# Antibody Fv designs against acyl carrier protein

The target is acyl carrier protein from Pseudomonadota.

Target sequence: MSESDRLVPKLVSLLEDFTQDWDRDSEAPMTRDTKLLADLGFESIDIIQLLVAIEQDITHKKVPFDQLLMSKGRYVDDLSIGQIADFLAQHTA

Starting Fv, numbered sequentially along each chain: VH: EVQLQQSGAELVKPGSSVKISCKTSGDTRTRYYINWVKQSHGKSLEWIGNIVNYNGYTRYNQKFKGKATLTVDKSSSTAYIQLNSLTSEDSAVYYCARGNNGSSRTSVSLPVYWGQGTTLTVSS VL: DIVMTQSPASLSASVGDTVTITCRASEFIRLGATWYQQKQGGSPQLLVYAFGIRKDAVPSRFSGSGSGTQFSLKINRLQPEDFGTYYCQHAVNGILAFGGGTKLEIK

Folding the sequences together gives this model.
């Protein structure tokens, strides 16, 4: 089991708390493929607040999130739970 | 679109108390922080404190402990600041401001939406 | 407590100029500073936050940068509507700190 696979449940737990009172289908399970904007109803600024929560609850240290949010000089359109888990596994091992 | 509507201007005497309201409308979120910010004429913004709307948990700038009391009425989506023992130094514009995040596990507040401000004048 | 020291306190510039406003934090800031614009008679409005991300509809001539303890807001090709007061801000664990502000006056 990869470190990324171990991180997914932690991210799901944090995201369930983060979104518990949002107007969304709470019966749909979150998976690696779940996208923050398209599936969970995040606005762009919510992503920044989530990243702070990840540092506080999961990594307990600074993570170079600018590398996650930007590709080829542009902000990414969306992020999946799996993309976040993969990124954290690379930068916190 | 989220909008914050504050109560109207207040003209009060020294030594009295005042309660300013901040009502949220247009909201798709039920958990968030309401921050209160003071701006004296010609001066910078001073953070007073914040309150979590769903459980009433508060944080205060130490400078404003005893001066300000933050409360919420969850059923009306309204936050309040009460200012006590007013002096002329309390004359200012008071803003409420909120972000989207009210996570129960971690407290992160980034004010995105601002009220129009409430002018408080303390004069004899 | 984190103290945000902002400079200059005031700045005069002409339309078309490029200006830079700076903010220094008393401690390391993880996700960068947030920047607000307050036009005369109005409420503060979010311009730029973490890593230099602009709020929707904010013109690309506004850019934020910096890391650690030093941060800046740059305004390229200054326009008449850009005058006002600019504030940097940081939040740690739900506690907010604002810089002292920079009044930008257009010549």
């Amino acid at each position: 089991m990869s470190e990324s696979d171990r991180l997914v449940p932690k991210l799901v737990s944090l995201l369930e708390d983060f979104t518990q009172d949002w107007d969304r289908d709470s019966e749909a399970p979150m998976t690696r493929d779940t996208k923050l904007l398209a599936d969970l109803g995040f606005e762009s600024i919510d992503i920044i607040q989530l990243l702070v929560a990840i540092e506080q609850d999961i990594t307990h240290k600074k993570v170079p999130f600018d590398q996650l949010l930007m590709s080829k000089g542009r902000y990414v359109d969306d992020l999946s739970i799996g993309q976040i888990a993969d990124f954290l596994a690379q930068h916190t091992a | 679109e989220v909008q914050l509507q504050q109560s109207g201007a207040e003209l009060v005497k020294p030594g009295s108390s005042v309660k300013i309201s901040c009502k949220t409308s247009g909201d798709t979120r039920t958990r968030y922080y309401i921050n209160w910010v003071k701006q004296s004429h010609g001066k910078s913004l001073e953070w007073i404190g914040n309150i979590v709307n769903y459980n009433g948990y508060t944080r205060y700038n130490q400078k404003f402990k005893g001066k300000a009391t933050l409360t919420v009425d969850k059923s009306s989506s309204t936050a309040y600041i009460q200012l006590n023992s007013l002096t002329s130094e309390d004359s200012a514009v008071y803003y409420c401001a909120r972000g989207n995040n009210g996570s129960s596990r971690t407290s992160v507040s980034l004010p995105v939406y601002w009220g129009q401000g409430t002018t408080l004048t303390v004069s004899s | 407590d984190i103290v945000m020291t902002q400079s200059p306190a005031s700045l005069s510039a002409s339309v078309g100029d490029t200006v830079t406003i700076t903010c220094r934090a008393s401690e390391f800031i993880r996700l960068g500073a947030t920047w607000y614009q307050q036009k005369q008679g109005g409420s503060p409005q979010l311009l730029v936050y973490a890593f230099g991300i602009r709020k929707d509809a904010v013109p690309s001539r506004f850019s934020g940068s910096g890391s650690g303890t030093q941060f800046s807001l740059k305004i390229n090709r200054l326009q008449p509507e850009d005058f006002g007061t600019y504030y940097c801000q940081h939040a740690v664990n739900g506690i907010l700190a604002f810089g002292g502000g920079t009044k930008l006056e257009i010549k």

All structures and binding changes described here are computational predictions, not experimental observations.

## Design 1: heavy-chain T28->P/L110->A/Y113->S

With these mutations, predicted association with the target deteriorates, and the starting Fv remains the reference. In the reference, heavy-chain L110 rests against target I45, while T28 and Y113 only graze target D23 and E43. Alanine could weaken the hydrophobic contact, but the mutant cannot be placed reliably, so the cause is unresolved.

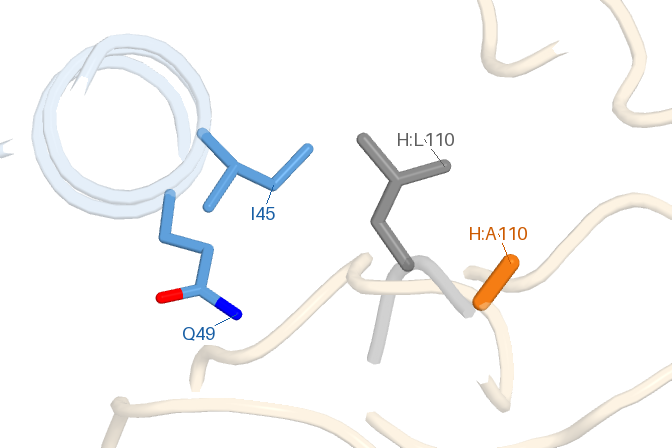
Heavy-chain L110->A near target I45 and Q49, with the old side chain gray, the new one orange and target residues blue. Each close-up shows one of several predicted models, with close polar atoms joined by dashes; the text goes by what most predictions agree on, which may be fewer bonds.

## Design 2: heavy-chain R31->N/V112->W and light-chain F51->W

Introducing these mutations lowers predicted affinity. Heavy-chain R31 originally forms a salt bridge with target D21 and a hydrogen bond with Q20. Heavy-chain V112 contacts target I45, and light-chain F51 contacts target D66 and L69. Lost charge or added bulk could be responsible, but no dependable model of the complex is available to distinguish them.

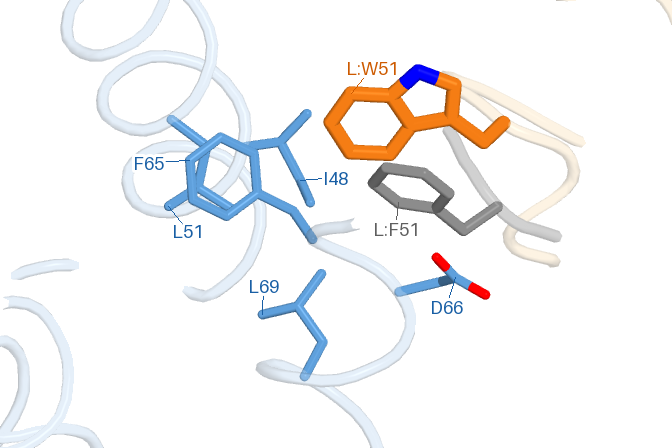
Light-chain F51->W near target F65, D66 and L69.

## Design 3: heavy-chain T106->V and light-chain R30->N

As a result of this pair, considerable affinity is predicted to be gained, and the design becomes the reference. Heavy-chain V106 replaces a hydroxyl with a methyl group, keeping the contact with target A53 and adding F18. Light-chain N30 trades a salt bridge to target E55 for hydrogen bonds to E55 and the V63 backbone. Heavy-chain R105 also gains contacts with target S13 and L14. Better nonpolar packing and a compact polar side chain may both contribute.

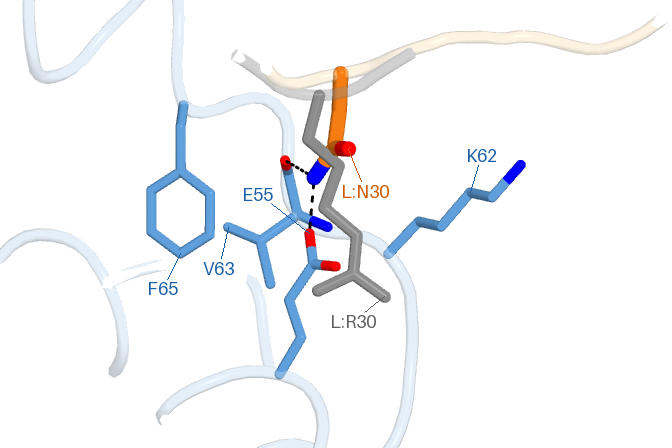
Light-chain R30->N near target E55, K62 and V63, with the old binder overlaid on the new pose.

## Design 4: heavy-chain S107->T and light-chain N30->Y/L31->F

This variant is predicted to be affinity-lowering. Heavy-chain T107 loses the hydrogen bonds that serine makes with target Q56. Light-chain Y30 lies against target K62, V63 and P64 but gives up the hydrogen bonds to E55 and V63. Light-chain F31 meets the same target residues as leucine (L51, V52 and F65), so the lost polar contacts are the likelier cause.

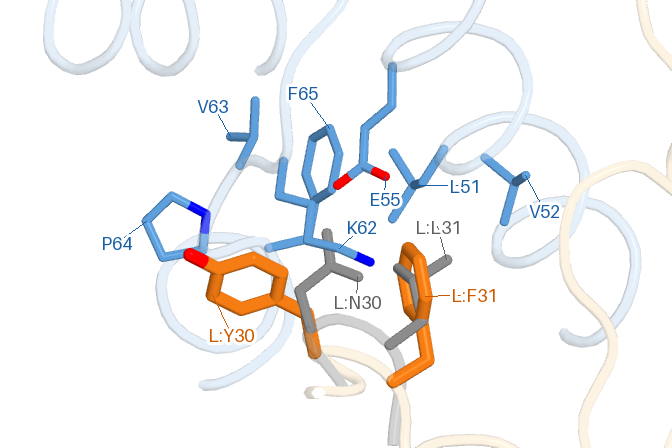
Light-chain N30->Y/L31->F near target L51, V52, E55, K62 and F65.

## Design 5: heavy-chain N100->F/S103->I

With these mutations, modelled association weakens. Heavy-chain F100 exchanges a hydrogen bond to target E43 for packing against I45. Heavy-chain I103 touches target D17 and F18 but cannot keep serine's hydrogen bond to D17, and R105 loses its bond to target S13. Nonpolar side chains appear to be poor replacements for donors facing these carboxylates.

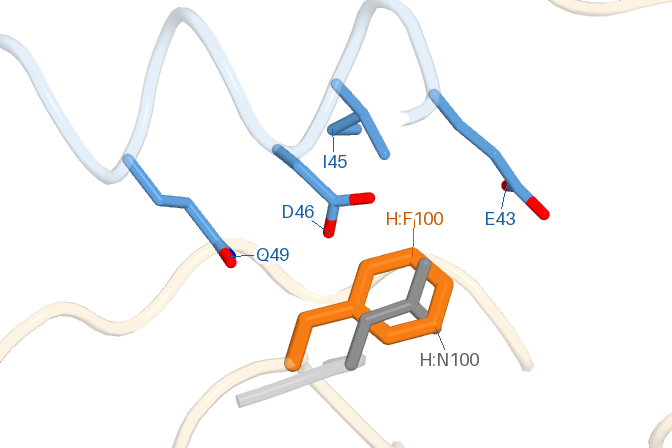
Heavy-chain N100->F near target E43, I45 and D46.

## Design 6: heavy-chain S109->D and light-chain Y49->R

Introducing this pair sharply lowers predicted affinity. Light-chain Y49, a framework residue, covers target S44, I45 and I48 and hydrogen-bonds to the I45 backbone, whereas arginine retains only packing against I45. Heavy-chain D109 loses serine's hydrogen bond to target Q49, and light-chain contacts with target F65 and Y75 also lapse. Placing charges beside this largely hydrophobic surface is plausibly costly.

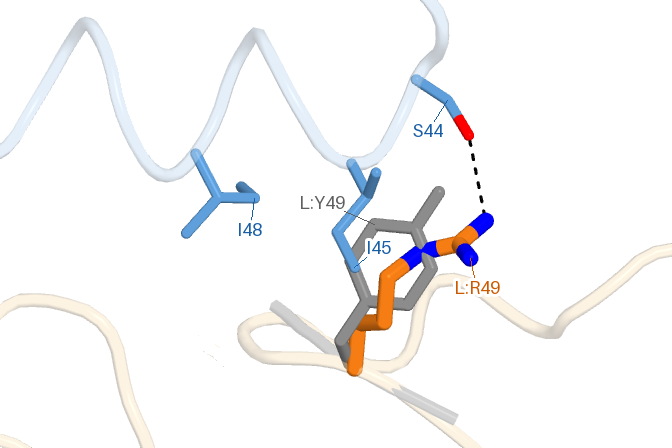
Light-chain Y49->R near target S44, I45 and I48.

## Design 7: heavy-chain N100->R and light-chain L31->F

As a result of these mutations, predicted affinity rises, and the design becomes the reference. Heavy-chain R100 forms salt bridges with target E43 and D46, where asparagine only hydrogen-bonds to E43. Light-chain F31 keeps its contacts with target L51, V52 and F65 and adds E55. The gain comes despite lost hydrogen bonds to target F18 and Y75, and despite light-chain D56 approaching the like-charged target E43. Charge complementarity is a plausible explanation, although neither mutation is tested alone.

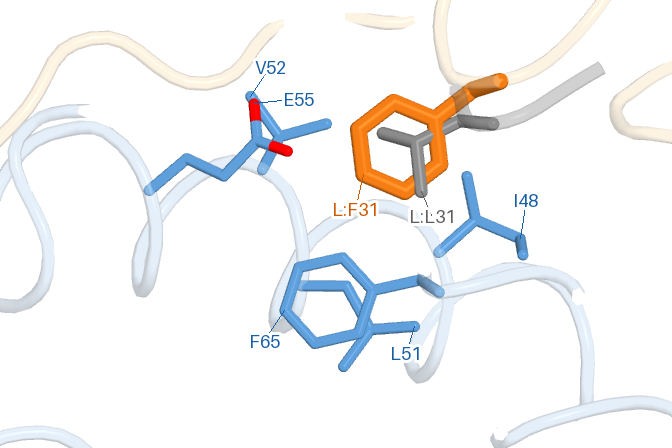
Light-chain L31->F near target L51, V52, E55 and F65.

## Design 8: heavy-chain V106->H/L110->Y

This variant is predicted to be strongly affinity-lowering. Heavy-chain H106 adds contact with target L14 and a hydrogen bond to D57, while Y110 spreads from target I45 onto I48 and Q49. However, heavy-chain R105 loses target S13 and L14, and T30 loses a backbone hydrogen bond to target D21. The larger rings may displace their neighbors, outweighing the contacts they add.

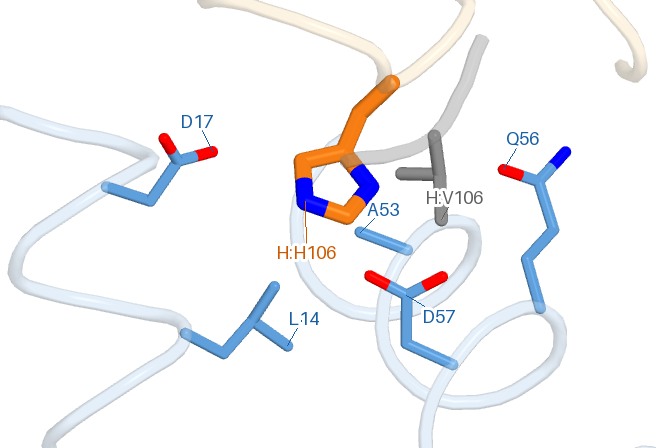
Heavy-chain V106->H near target L14, A53 and D57.

## Design 9: heavy-chain Y54->G/N101->T

With these mutations, predicted association seems to hold, and the reference is unchanged. Heavy-chain position 54 makes no persistent target contact as either residue. Heavy-chain T101 keeps the contact with target F18 and adds packing and a hydrogen bond with W22, but these bring no evident net benefit.

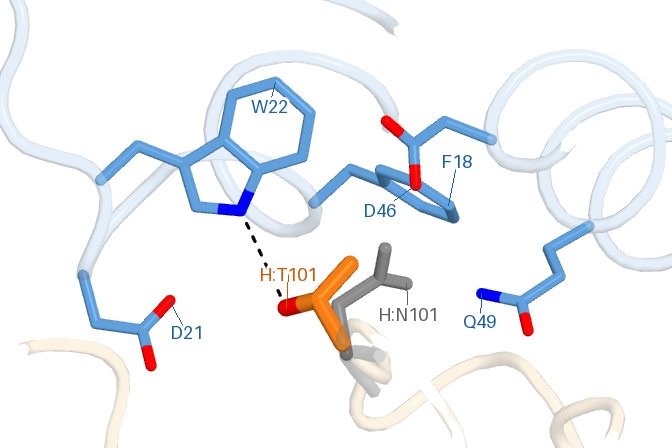
Heavy-chain N101->T near target F18 and W22.

## Design 10: heavy-chain T30->S/S103->N

Introducing this pair reduces predicted affinity. Heavy-chain S30 preserves threonine's hydrogen bonds to target D21. Heavy-chain N103, however, loses the bond to target D17, and nearby R105 loses contacts with target S13, L14 and D17. New backbone hydrogen bonds to target Q49 and Y75 apparently do not compensate. Together with design 5, this suggests that serine's small size matters at position 103.

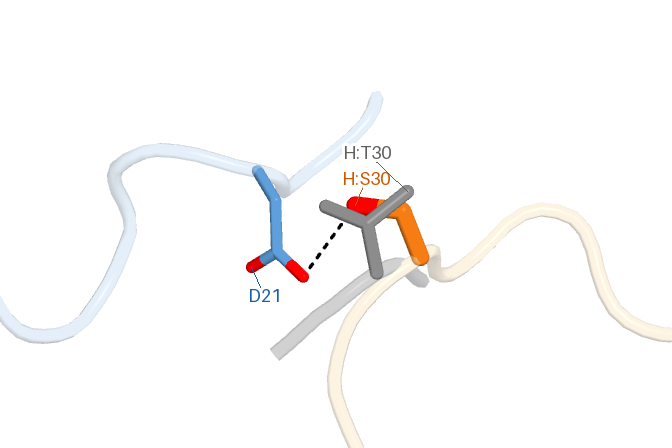
Heavy-chain T30->S beside target D21.

## Design 11: heavy-chain R29->F/R105->T/S107->T

As a result of these mutations, affinity is predicted to be lost. Heavy-chain F29 still contacts target W22, and T107 still hydrogen-bonds to target Q56. Heavy-chain T105 gives up arginine's contacts with target S13, L14 and D17 and its salt bridge to D57, instead bonding to Q56 and touching D57. Packing against target D21 and F18 also lapses elsewhere, so a weaker hold on the D17–D21 stretch may explain the decline.

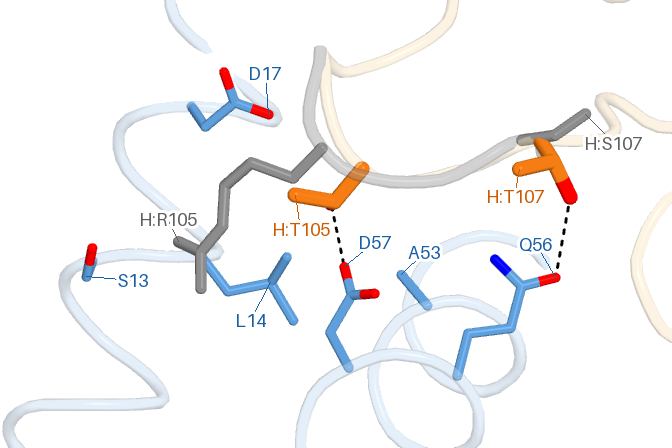
Heavy-chain R105->T/S107->T near target S13, D17, Q56 and D57.

## Design 12: heavy-chain V106->L and light-chain F31->Y/N93->Q

This variant is computed to be strongly affinity-lowering. Heavy-chain L106 leaves target A53 and D57 and only brushes Q49. Light-chain Y31 gains a hydrogen bond to target E55 but loses F65, while light-chain position 93 stays marginal to target Q56. Both a poorer shape match at 106 and the lost aromatic contact at 31 may contribute.

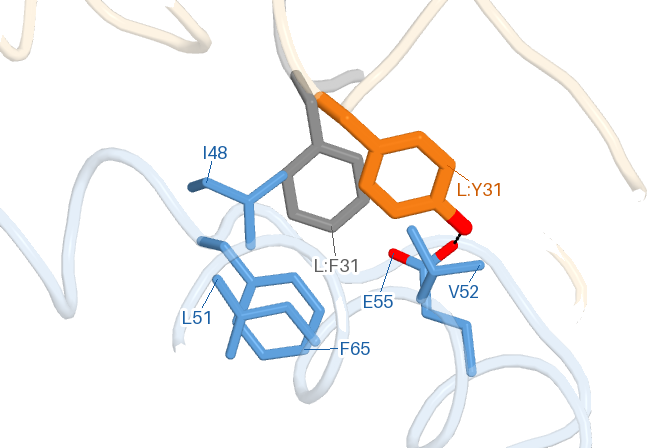
Light-chain F31->Y near target L51, V52, E55 and F65.

## Design 13: heavy-chain R100->Q/R105->P

With these mutations, predicted association deteriorates severely. In the reference, heavy-chain R100 pairs with target E43 and D46, and R105 with target D57. Both charges are removed, and proline also constrains the loop backbone. These explanations are tentative because the mutant's binding geometry is uncertain.

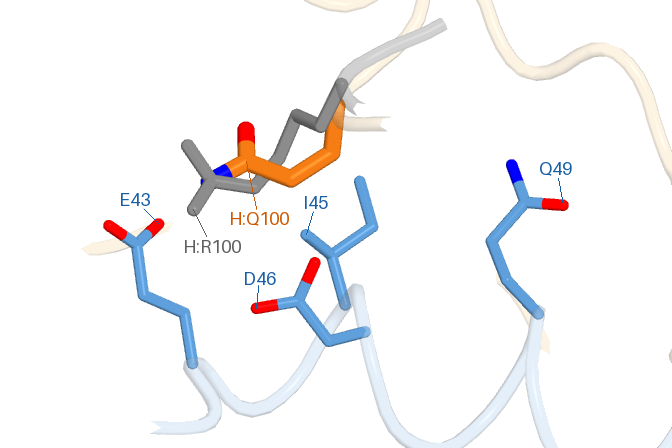
Heavy-chain R100->Q near target E43 and D46.

## Design 14: heavy-chain R100->Y/N101->M and light-chain G52->V

Introducing these mutations greatly lowers predicted affinity, and again no reliable complex emerges. Tyrosine cannot reproduce the salt bridges of heavy-chain R100. In the reference, heavy-chain N101 contacts target F18 and light-chain G52 skims target Y75, so added bulk could also interfere. Loss of R100 is the feature shared with design 13.

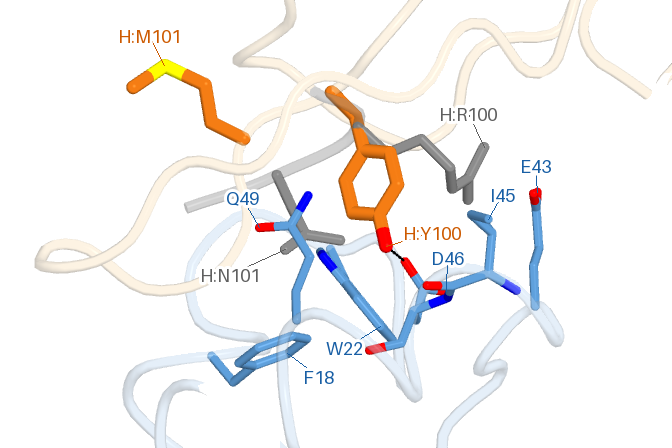
Heavy-chain R100->Y/N101->M near target F18, W22, E43 and D46.

## Design 15: heavy-chain R105->S/L110->I and light-chain V92->L

As a result of these mutations, predicted affinity is gained, and the design becomes the reference. Heavy-chain S105 gives up arginine's contacts with target S13, L14 and D57 but hydrogen-bonds to D17 through both backbone and side chain. Heavy-chain I110 keeps target I45, and light-chain position 92 remains without lasting contact. Heavy-chain N101 regains its bond to the target F18 backbone, although bonds to target D21 and Q56 are lost elsewhere. Unlike threonine in design 11, serine engages D17, which may make the arginine dispensable.

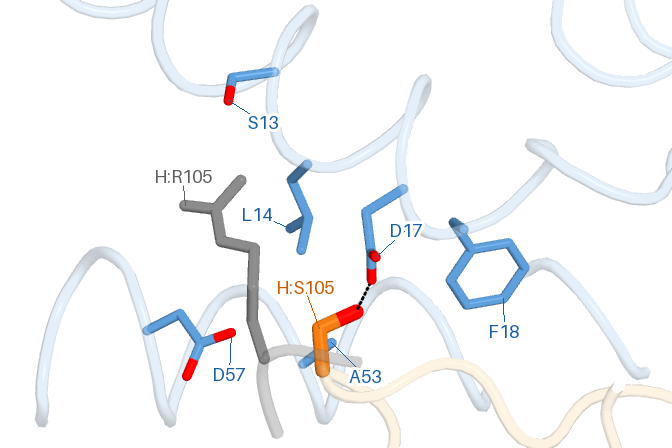
Heavy-chain R105->S near target S13, L14, D17 and D57.

## Design 16: heavy-chain V106->A and light-chain G52->M

This variant is predicted to be strongly affinity-lowering. Heavy-chain A106 loses valine's contact with target F18. Light-chain M52 gains packing against target Y75, but contacts with target D17, K62 and L51 disappear elsewhere. Alanine may be too small at 106, though methionine could also shift the fit.

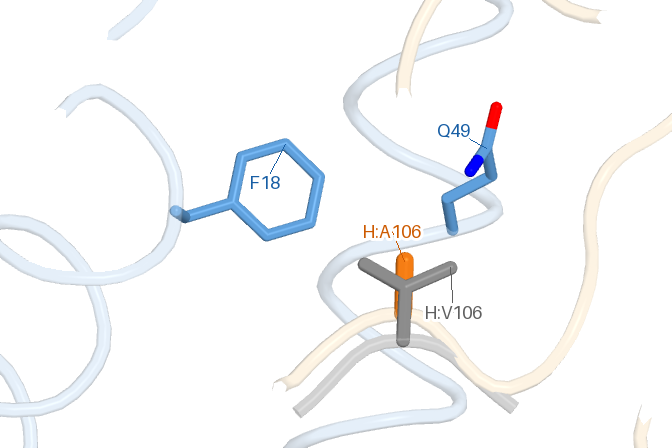
Heavy-chain V106->A near target F18 and Q49.

## Design 17: light-chain N30->D/F31->L

With these mutations, modelled association declines, and the reference is retained. Light-chain D30 still touches target K62 but replaces the hydrogen bond to target E55 with a probably repulsive like-charge approach. Light-chain L31 keeps target V52 and F65 but loses L51 and E55.

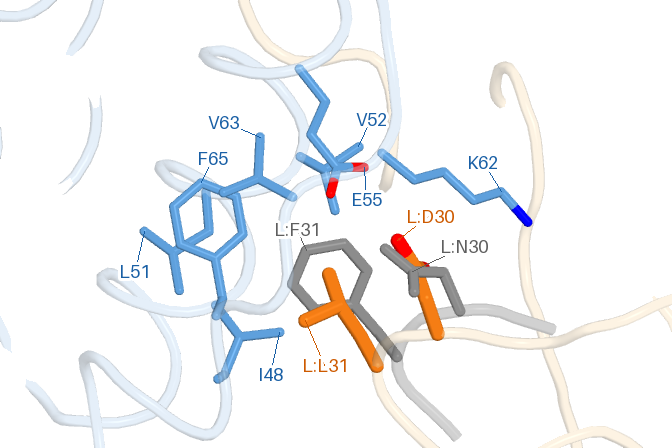
Light-chain N30->D/F31->L near target L51, E55, K62 and F65.

## Final design and target preferences

Design 15 is the best overall, with much stronger predicted binding than the starting Fv and a moderately confident modelled interface. It carries heavy-chain N100->R/R105->S/T106->V/L110->I and light-chain R30->N/L31->F/V92->L.

Final sequence: VH: EVQLQQSGAELVKPGSSVKISCKTSGDTRTRYYINWVKQSHGKSLEWIGNIVNYNGYTRYNQKFKGKATLTVDKSSSTAYIQLNSLTSEDSAVYYCARGRNGSSSVSVSIPVYWGQGTTLTVSS VL: DIVMTQSPASLSASVGDTVTITCRASEFINFGATWYQQKQGGSPQLLVYAFGIRKDAVPSRFSGSGSGTQFSLKINRLQPEDFGTYYCQHALNGILAFGGGTKLEIK

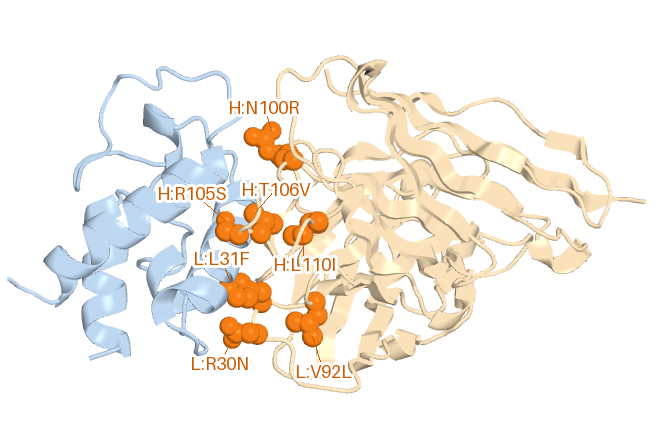
The final complex, with the target pale blue, the binder pale orange and side chains that differ from the start as orange spheres.

Because mutations are always combined, preferences at individual positions are inferences. At the target's acidic residues, the predictions favor arginine at heavy-chain 100 for E43 and D46, serines at heavy-chain 103 and 105 near D17, and neutral asparagine at light-chain 30 for E55. Heavy-chain T30 and R31 remain against target D21, and S107 against target Q56.

On the hydrophobic surface, they favor valine at heavy-chain 106 near target F18 and A53, and isoleucine or leucine at heavy-chain 110 against target I45. Light-chain F31 suits target L51, V52 and F65, while light-chain Y49 covers target I45 and I48 and light-chain F51 meets target L69.

The predictions disfavor designs that remove the heavy-chain R100 charge, resize heavy-chain V106, enlarge heavy-chain S103 or light-chain G52, put arginine at light-chain 49, or place an acid beside target E55. Extra packing is not favored when it comes at the expense of established hydrogen bonds.